The binder covers a patch on a DUF7793 domain-containing protein from Flavobacteriales, made up of a helix, the loop that follows it and the start of a strand. The binder is a nanobody, numbered sequentially along its chain rather than by an antibody convention. All structures and binding effects described here are computed, not measured.

Target sequence: MVLKELSVVSKIGIPSADINIYSNDIMHIHIKVRNTFELSDSMEIVEARTKLAQGKKYPVLYTTEHSFVTPSKEVNNYVASEERSKLVIADAFVIKSLPQRLAAKTYMLFKGPVRPTRFFSNNSDAIEWLKTFL

Starting nanobody: QVQLQESGGGLVQPGGSLRLSCAASGSIFSDDPMGWYRQAPGKQRELVAAILELGFTNYADSVKGRFTISRDNAKNTVYLQMNSLKPEDTAVYYCTAWVEYDSKNYWGQGTQVTVSS

In silico complex, binder last:
């Protein structure tokens, strides 16, 4: 609902994701991967979002097209790296499944990201939080 | 900013019990995730137990029914009650927290648990 009210200023589609920049300067990464999110998917997304950003930093909304997408071990290590963190102000992950959201928070005990990161059950709350970084 | 201090480790016979404590100092909130990881020699760290918002808990399969995690928010302390201990529970046990406000995870220095005859 809230996403339908935002104008897309620029976008890029790749096999693993659709990436939009909205008129309110939030970047939206909609992940299309099924089942396992591999390191190659993450690297493809980072390359594409970096190109789309053109040097500007954005707060990022993550959503998934498919349920039960699980990152591989290599992805978890890469996501936490400082190299992946460039040009991103904050991450909001929309994960509607409570068990998956709790699993993600449990992972933060092991290896947290180097930038503000939160998990939400809906787009509206995620967008409101991301706006605090604009 | 946040420091975690473990206590309660030691040597115990198989079938015995220990209670680990983790006192957190600094800015930590009652809904921030906290938990325990362990590392045996030559092995990678593995999750033992986590406590999350609203009292939700997560346990490794190897400890379910034997270990119980709990939290005292007034003391900013997390406990791990370890019952029916086995030699394979021998490890260094680390307290850990994810402080969402800081966007940082914190680790304690670890406490040794040894289960041996």
């Amino acid at each position: 609902m809230v996403l339908k009210e935002l104008s897309v200023v620029s976008k890029i589609g790749i096999p693993s994701a659709d990436i939009n920049i909205y008129s309110n300067d939030i970047m939206h990464i909609h992940i299309k991967v099924r089942n396992t999110f591999e390191l190659s998917d993450s690297m493809e997304i980072v390359e594409a979002r970096t190109k789309l950003a053109q040097g500007k930093k954005y707060p990022v909304l993550y959503t998934t097209e498919h349920s039960f997408v699980t990152p591989s071990k290599e992805v978890n290590n890469y996501v936490a790296s400082e190299e992946r963190s460039k040009l991103v102000i904050a991450d909001a992950f929309v994960i509607k499944s409570l068990p998956q959201r709790l699993a993600a928070k449990t992972y933060m005990l092991f290896k947290g990201p180097v930038r503000p990161t939160r998990f939400f059950s809906n787009n509206s709350d995620a967008i409101e939080w991301l706006k605090t970084f604009l | 900013q946040v420091q975690l201090q473990e206590s309660g480790g030691g040597l115990v016979q198989p079938g015995g019990s220990l209670r680990l404590s983790c006192a957190a100092s600094g800015s930590i909130f009652s809904d921030d995730p906290m938990g325990w990881y362990r590392q045996a020699p030559g092995k990678q760290r593995e999750l033992v137990a986590a406590i999350l918002e609203l009292g939700f808990t997560n346990y490794a399969d190897s400890v379910k029914g034997r270990f119980t995690i709990s939290r005292d928010n007034a003391k900013n302390t997390v406990y791990l009650q370890m019952n029916s201990l086995k030699p394979e529970d021998t490890a260094v046990y680390y307290c850990t927290a994810w402080v969402e406000y800081d966007s940082k995870n914190y680790w304690g220095q670890g406490t040794q648990v040894t289960v041996s005859s």

In the starting model, the nanobody's three binding loops (CDR1 to CDR3) and framework residues Y37, L47 and W107 meet target residues between L98 and P116. Each candidate is made from, and compared with, the best design so far, called the parent.

## Candidate 1

A50L/L52F appears detrimental to predicted binding. In the parent's CDR2, A50 grazes target T106 and L109, while L52 rests on target L102. Enlarging both may crowd the helix, but the candidate has no reliable pose, and neither replacement can be singled out.

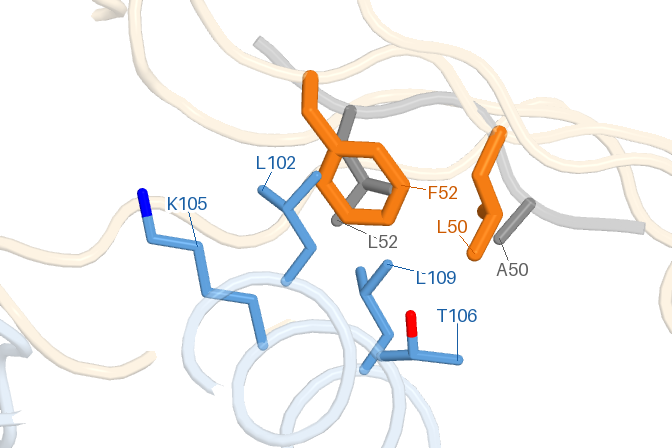
A50L/L52F near target L102, K105, T106 and L109, with old side chains gray, new ones orange and target residues blue. Only one of the repeated predictions is pictured each time, with dashes for its possible hydrogen bonds; the text goes by what most predictions agree on, which may be fewer bonds.

## Candidate 2

Taken as a pair, G35R/E100N appears to disfavor binding strongly in the prediction. G35 of CDR1 lies just within reach of target L109, and E100 of CDR3 brushes target T117 and R118. No dependable pose emerges, perhaps because a long, charged arginine fits poorly beside the leucine.

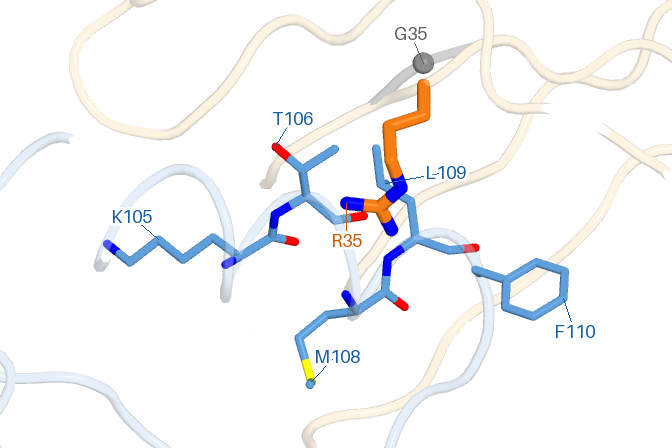
G35R laid onto the parent's pose, near target M108, L109 and F110.

## Candidate 3

P33L/G35Y/W98V is predicted to be highly detrimental relative to the parent. P33 of CDR1 lies against target K105 and L109, and W98 of CDR3 covers target M108, L109 and P113. The new pose is uncertain. Valine probably covers too little, while tyrosine adds a ring where glycine needs almost no room.

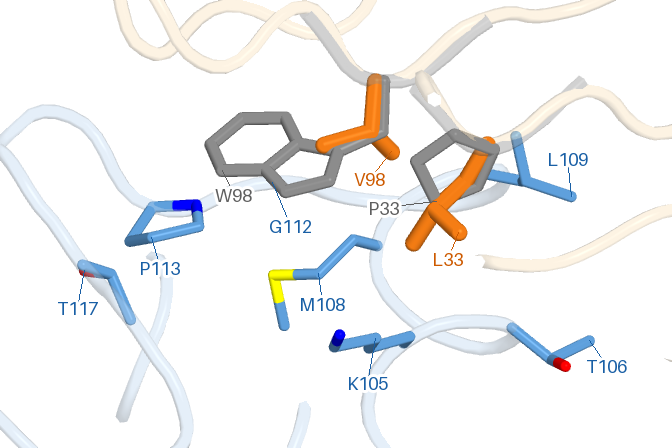
P33L and W98V laid onto the parent's pose, near target K105, M108, L109 and P113.

## Candidate 4

Consider P33I/E53D/W98Y, which improves modelled binding and becomes the parent. Binder I33 keeps the proline's contacts and adds target T106. Binder Y98 leaves target L109 but still covers M108 and P113, and it hydrogen-bonds to the T117 backbone. In CDR2, the shorter D53 loses the salt bridge that E53 makes with target K105, although binder D31 now hydrogen-bonds to that lysine through its own backbone. The gain belongs to the set as a whole.

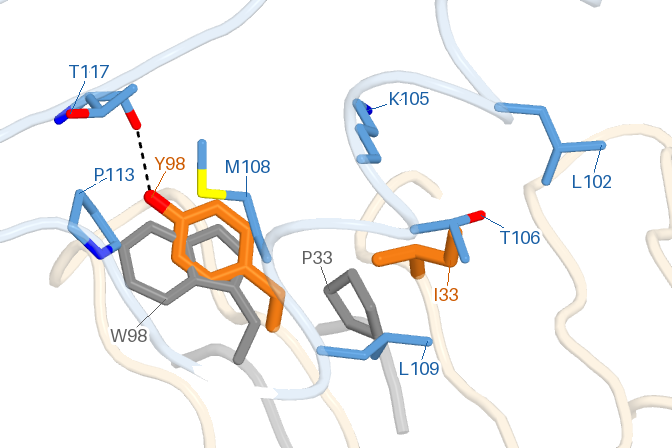
P33I and W98Y near target K105, T106, M108, L109, P113 and T117.

## Candidate 5

Should the binder carry I33Y/G35D/Y98I, its predicted affinity falls sharply. The set removes the ring and hydroxyl of binder Y98, enlarges I33 against the helix, and puts a charge near target L109. Any of these could explain why the model finds no convincing pose.

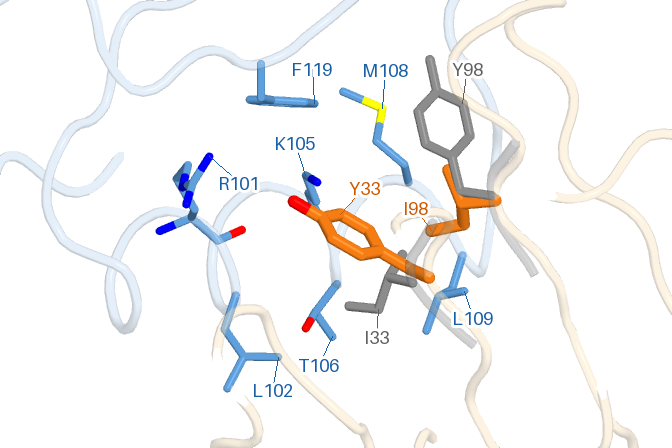
I33Y and Y98I laid onto the parent's pose, near target K105, T106, M108 and L109.

## Candidate 6

With D31Q/F56P/N105I, computed binding goes down. Binder Q31 keeps its backbone hydrogen bond, and P56 in CDR2 still touches target L98, exchanging P99 for L102. In CDR3, N105 hydrogen-bonds to the backbone of target L109, F110 and G112, whereas isoleucine only packs against M108, L109 and G112. Losing this polar hold on the helix end is a plausible cost, and framework contacts with target T106 and F110 also disappear.

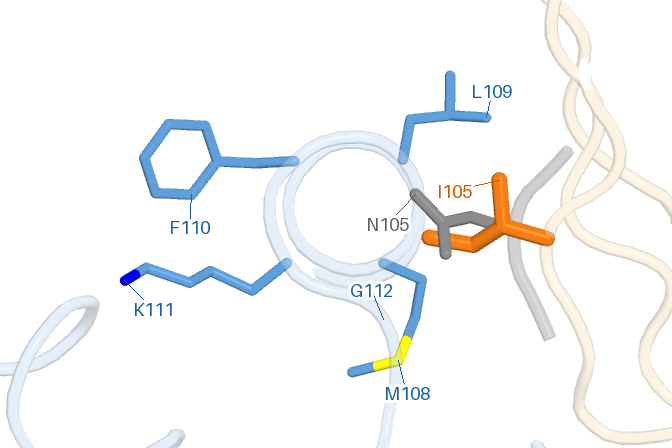
N105I near target M108, L109, F110 and G112.

## Candidate 7

I33P/Y98W appears inconsequential for predicted binding, so the parent stays. Binder P33 touches only target L109. Binder W98 spreads over target M108, G112, P113 and T117, hydrogen-bonding to the backbone of P113 instead of T117. Binder D53 forms a salt bridge with target K105. This candidate differs from the start only by E53D, which suggests that the aspartate contributes to the earlier gain and that either aromatic ring serves at position 98.

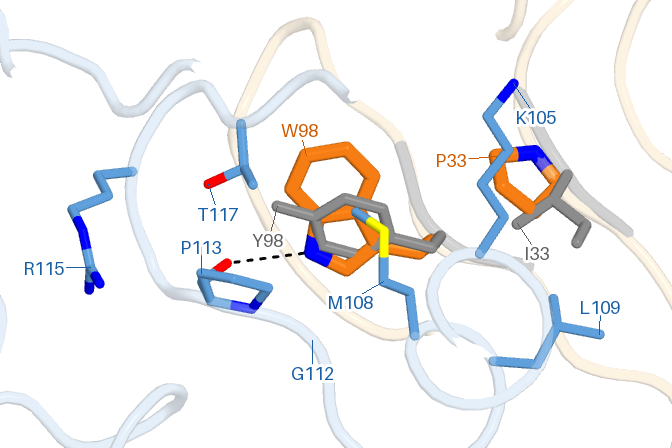
I33P and Y98W near target K105, M108, L109, P113 and T117, with the parent laid onto the new pose.

## Candidate 8

Taken together, T96V/S103M appears to disfavor modelled binding severely. In the parent's CDR3, T96 sits against target L109, while S103 touches target P116 and hydrogen-bonds to the T117 backbone. Both replacements remove a hydroxyl, which may matter, but there is no trustworthy pose to confirm it.

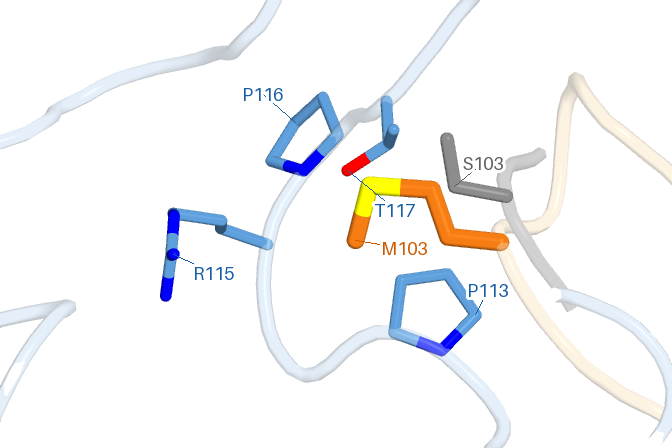
S103M near target P113, R115, P116 and T117.

## Candidate 9

I33V/F56L/Y98E is expected to be far worse than the parent at binding the target, and its placement is unresolved. Two replacements trim side chains that meet the helix, I33 at target K105, T106 and L109, and F56 at target L98 and P99. The third puts a carboxylate where a ring covers nonpolar target M108 and P113, probably a poor exchange.

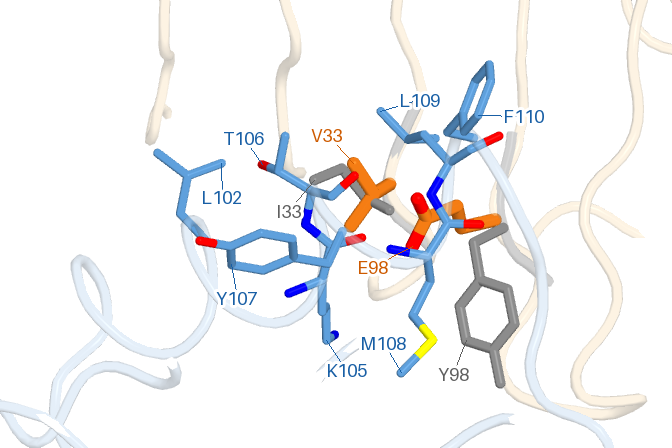
I33V and Y98E laid onto the parent's pose, near target K105, T106, M108 and L109.

## Candidate 10

Consider N58D/Y98E/Y101R, which greatly worsens predicted binding and yields no settled pose. N58 of CDR2 rests on target L102, while Y101 of CDR3 has no lasting contact. A second large drop with Y98E strengthens the suspicion that charge is unwelcome there, although N58D also brings an acid to a nonpolar surface.

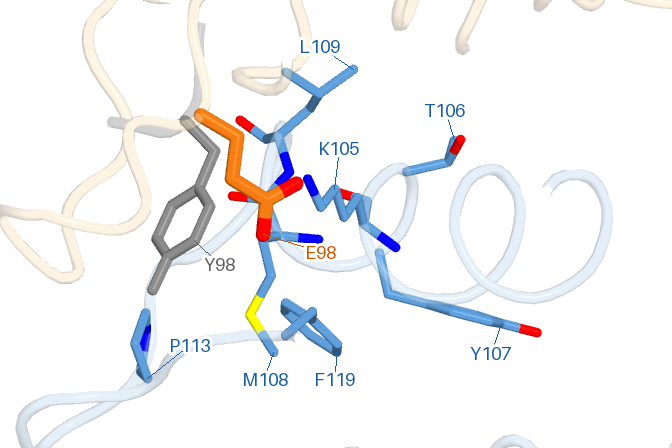
Y98E laid onto the parent's pose, near target M108, L109 and P113.

## Candidate 11

Should the binder carry L54I/Y101I/S103A, its computed affinity falls. Binder L54 in CDR2 only skims target L98, and neither new isoleucine makes a steady contact. Binder A103 still touches target P116 but loses the hydrogen bond to T117, and binder N105 loses its bond to target G112. These losses seem to outweigh a new salt bridge between binder E100 and target R118.

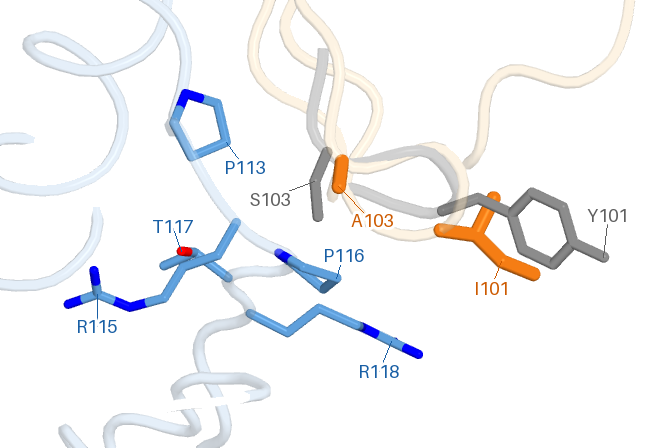
S103A and Y101I near target P116, T117 and R118.

## Candidate 12

With G35L/L52W/T96F, predicted binding drops steeply and no pose is well supported. Binder G35 and T96 both adjoin target L109, and L52 lies against target L102 and K105. All three grow, so crowding is a reasonable inference. Arginine, tyrosine, aspartate and leucine at position 35 all accompany large losses, though never as lone replacements.

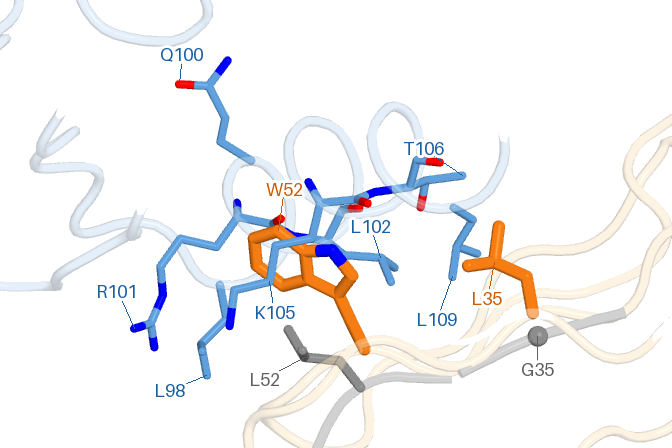
G35L and L52W laid onto the parent's pose, near target L102, K105 and L109.

## Candidate 13

D31Q/S103Y appears detrimental to modelled binding. Binder Q31 again preserves the backbone hydrogen bond to target K105. Binder Y103 reaches target P116, R118 and W129, hydrogen-bonding to the last, but gives up serine's bond to the T117 backbone. A wider footprint evidently need not help, and either that lost bond or the lost charge at position 31 may be responsible.

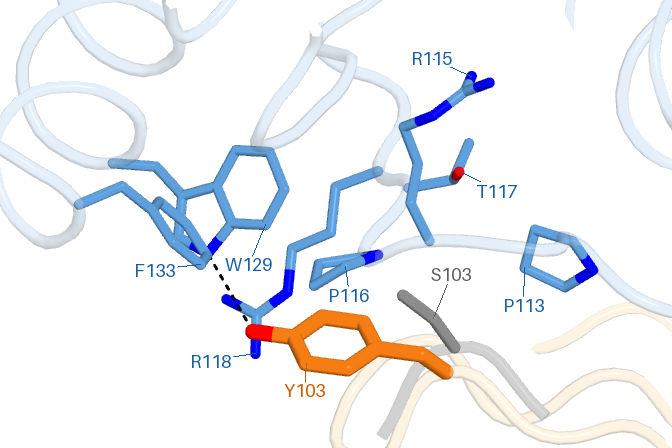
S103Y near target P116, T117, R118 and W129.

## Candidate 14

Taken as a set, L52R/L54F/Y98W appears to disfavor binding heavily in the calculation, leaving the pose undetermined. Tryptophan at binder position 98 is tolerated in candidate 7, so suspicion falls on CDR2. There, arginine replaces a leucine facing target L102 and K105, a likely mismatch with both the nonpolar surface and the positive charge. The larger F54 near target L98 may also contribute.

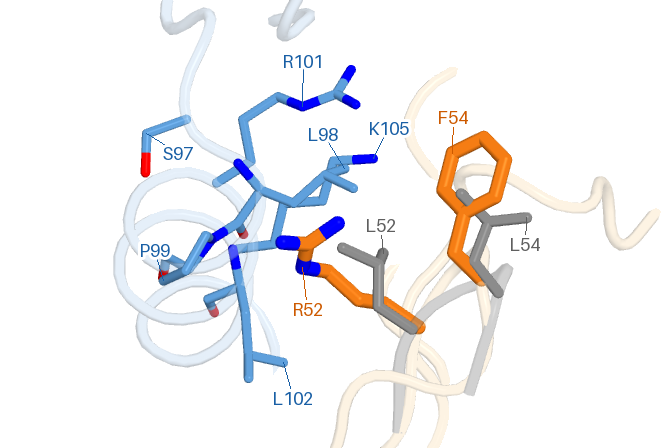
L52R/L54F laid onto the parent's pose, near target L98, L102 and K105.

## Candidate 15

L52F/E100Y is predicted to benefit binding relative to the parent, and it is carried forward. Binder F52 keeps the leucine's contacts with target L102 and K105 and extends to T106, as a flat, nonpolar ring plausibly can along a helix. Binder Y100 lies against target R118, giving up the glutamate's salt bridge to K105 and its contacts with F119. Binder D53 now pairs with target K105, and binder D31 with target R118. The credit cannot be divided, but the result makes A50L the likelier liability in candidate 1.

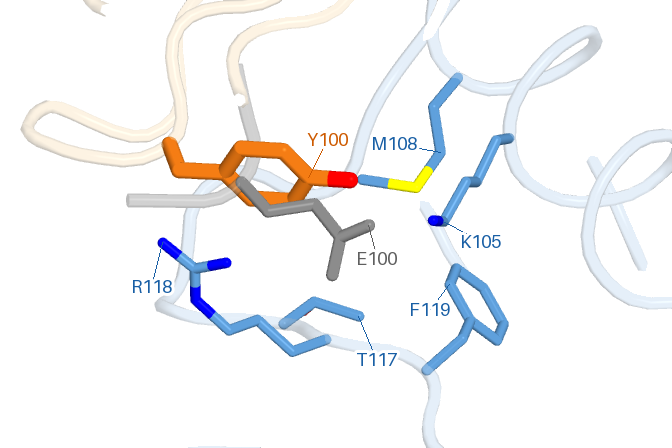
E100Y near target K105, R118 and F119.

## What the target wants

Candidate 15 is the best design overall, carrying P33I/L52F/E53D/W98Y/E100Y. Its predicted binding is far better than that of the start, with moderate confidence in the modelled interface.

Final nanobody: QVQLQESGGGLVQPGGSLRLSCAASGSIFSDDIMGWYRQAPGKQRELVAAIFDLGFTNYADSVKGRFTISRDNAKNTVYLQMNSLKPEDTAVYYCTAYVYYDSKNYWGQGTQVTVSS

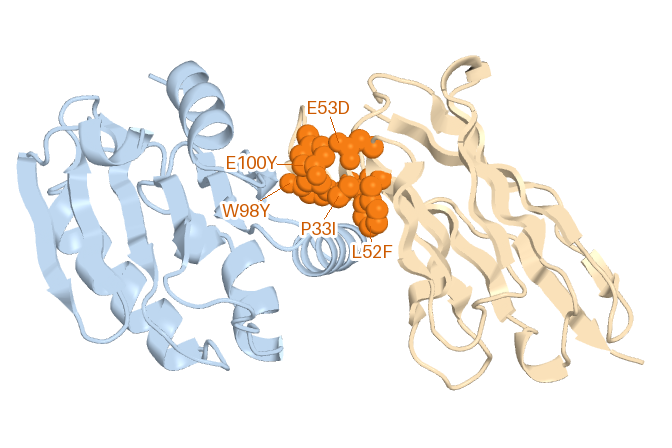
The final complex, with the target pale blue, the binder pale orange and the side chains that differ from the start as orange spheres.

The predictions favor nonpolar cover along the target helix. Binder F52 and F56 cover the stretch from target L98 to T106, while binder I33, Y37 and T96 surround target L109. An aromatic ring at binder position 98 suits target M108 and P113, and binder Y100 rests on target R118.

Around this core, the predictions favor acids at binder positions 53 and 31, facing target K105 and R118. They also favor small polar side chains at binder positions 103 and 105, which hydrogen-bond to the backbone of the target's loop and helix end.

The replacements to avoid are inferred from combined changes. They include giving binder G35 a side chain, enlarging A50 or T96, placing a charge at position 52 or 98, removing the ring at 98, and trading the backbone hydrogen bonds of S103 and N105 for packing.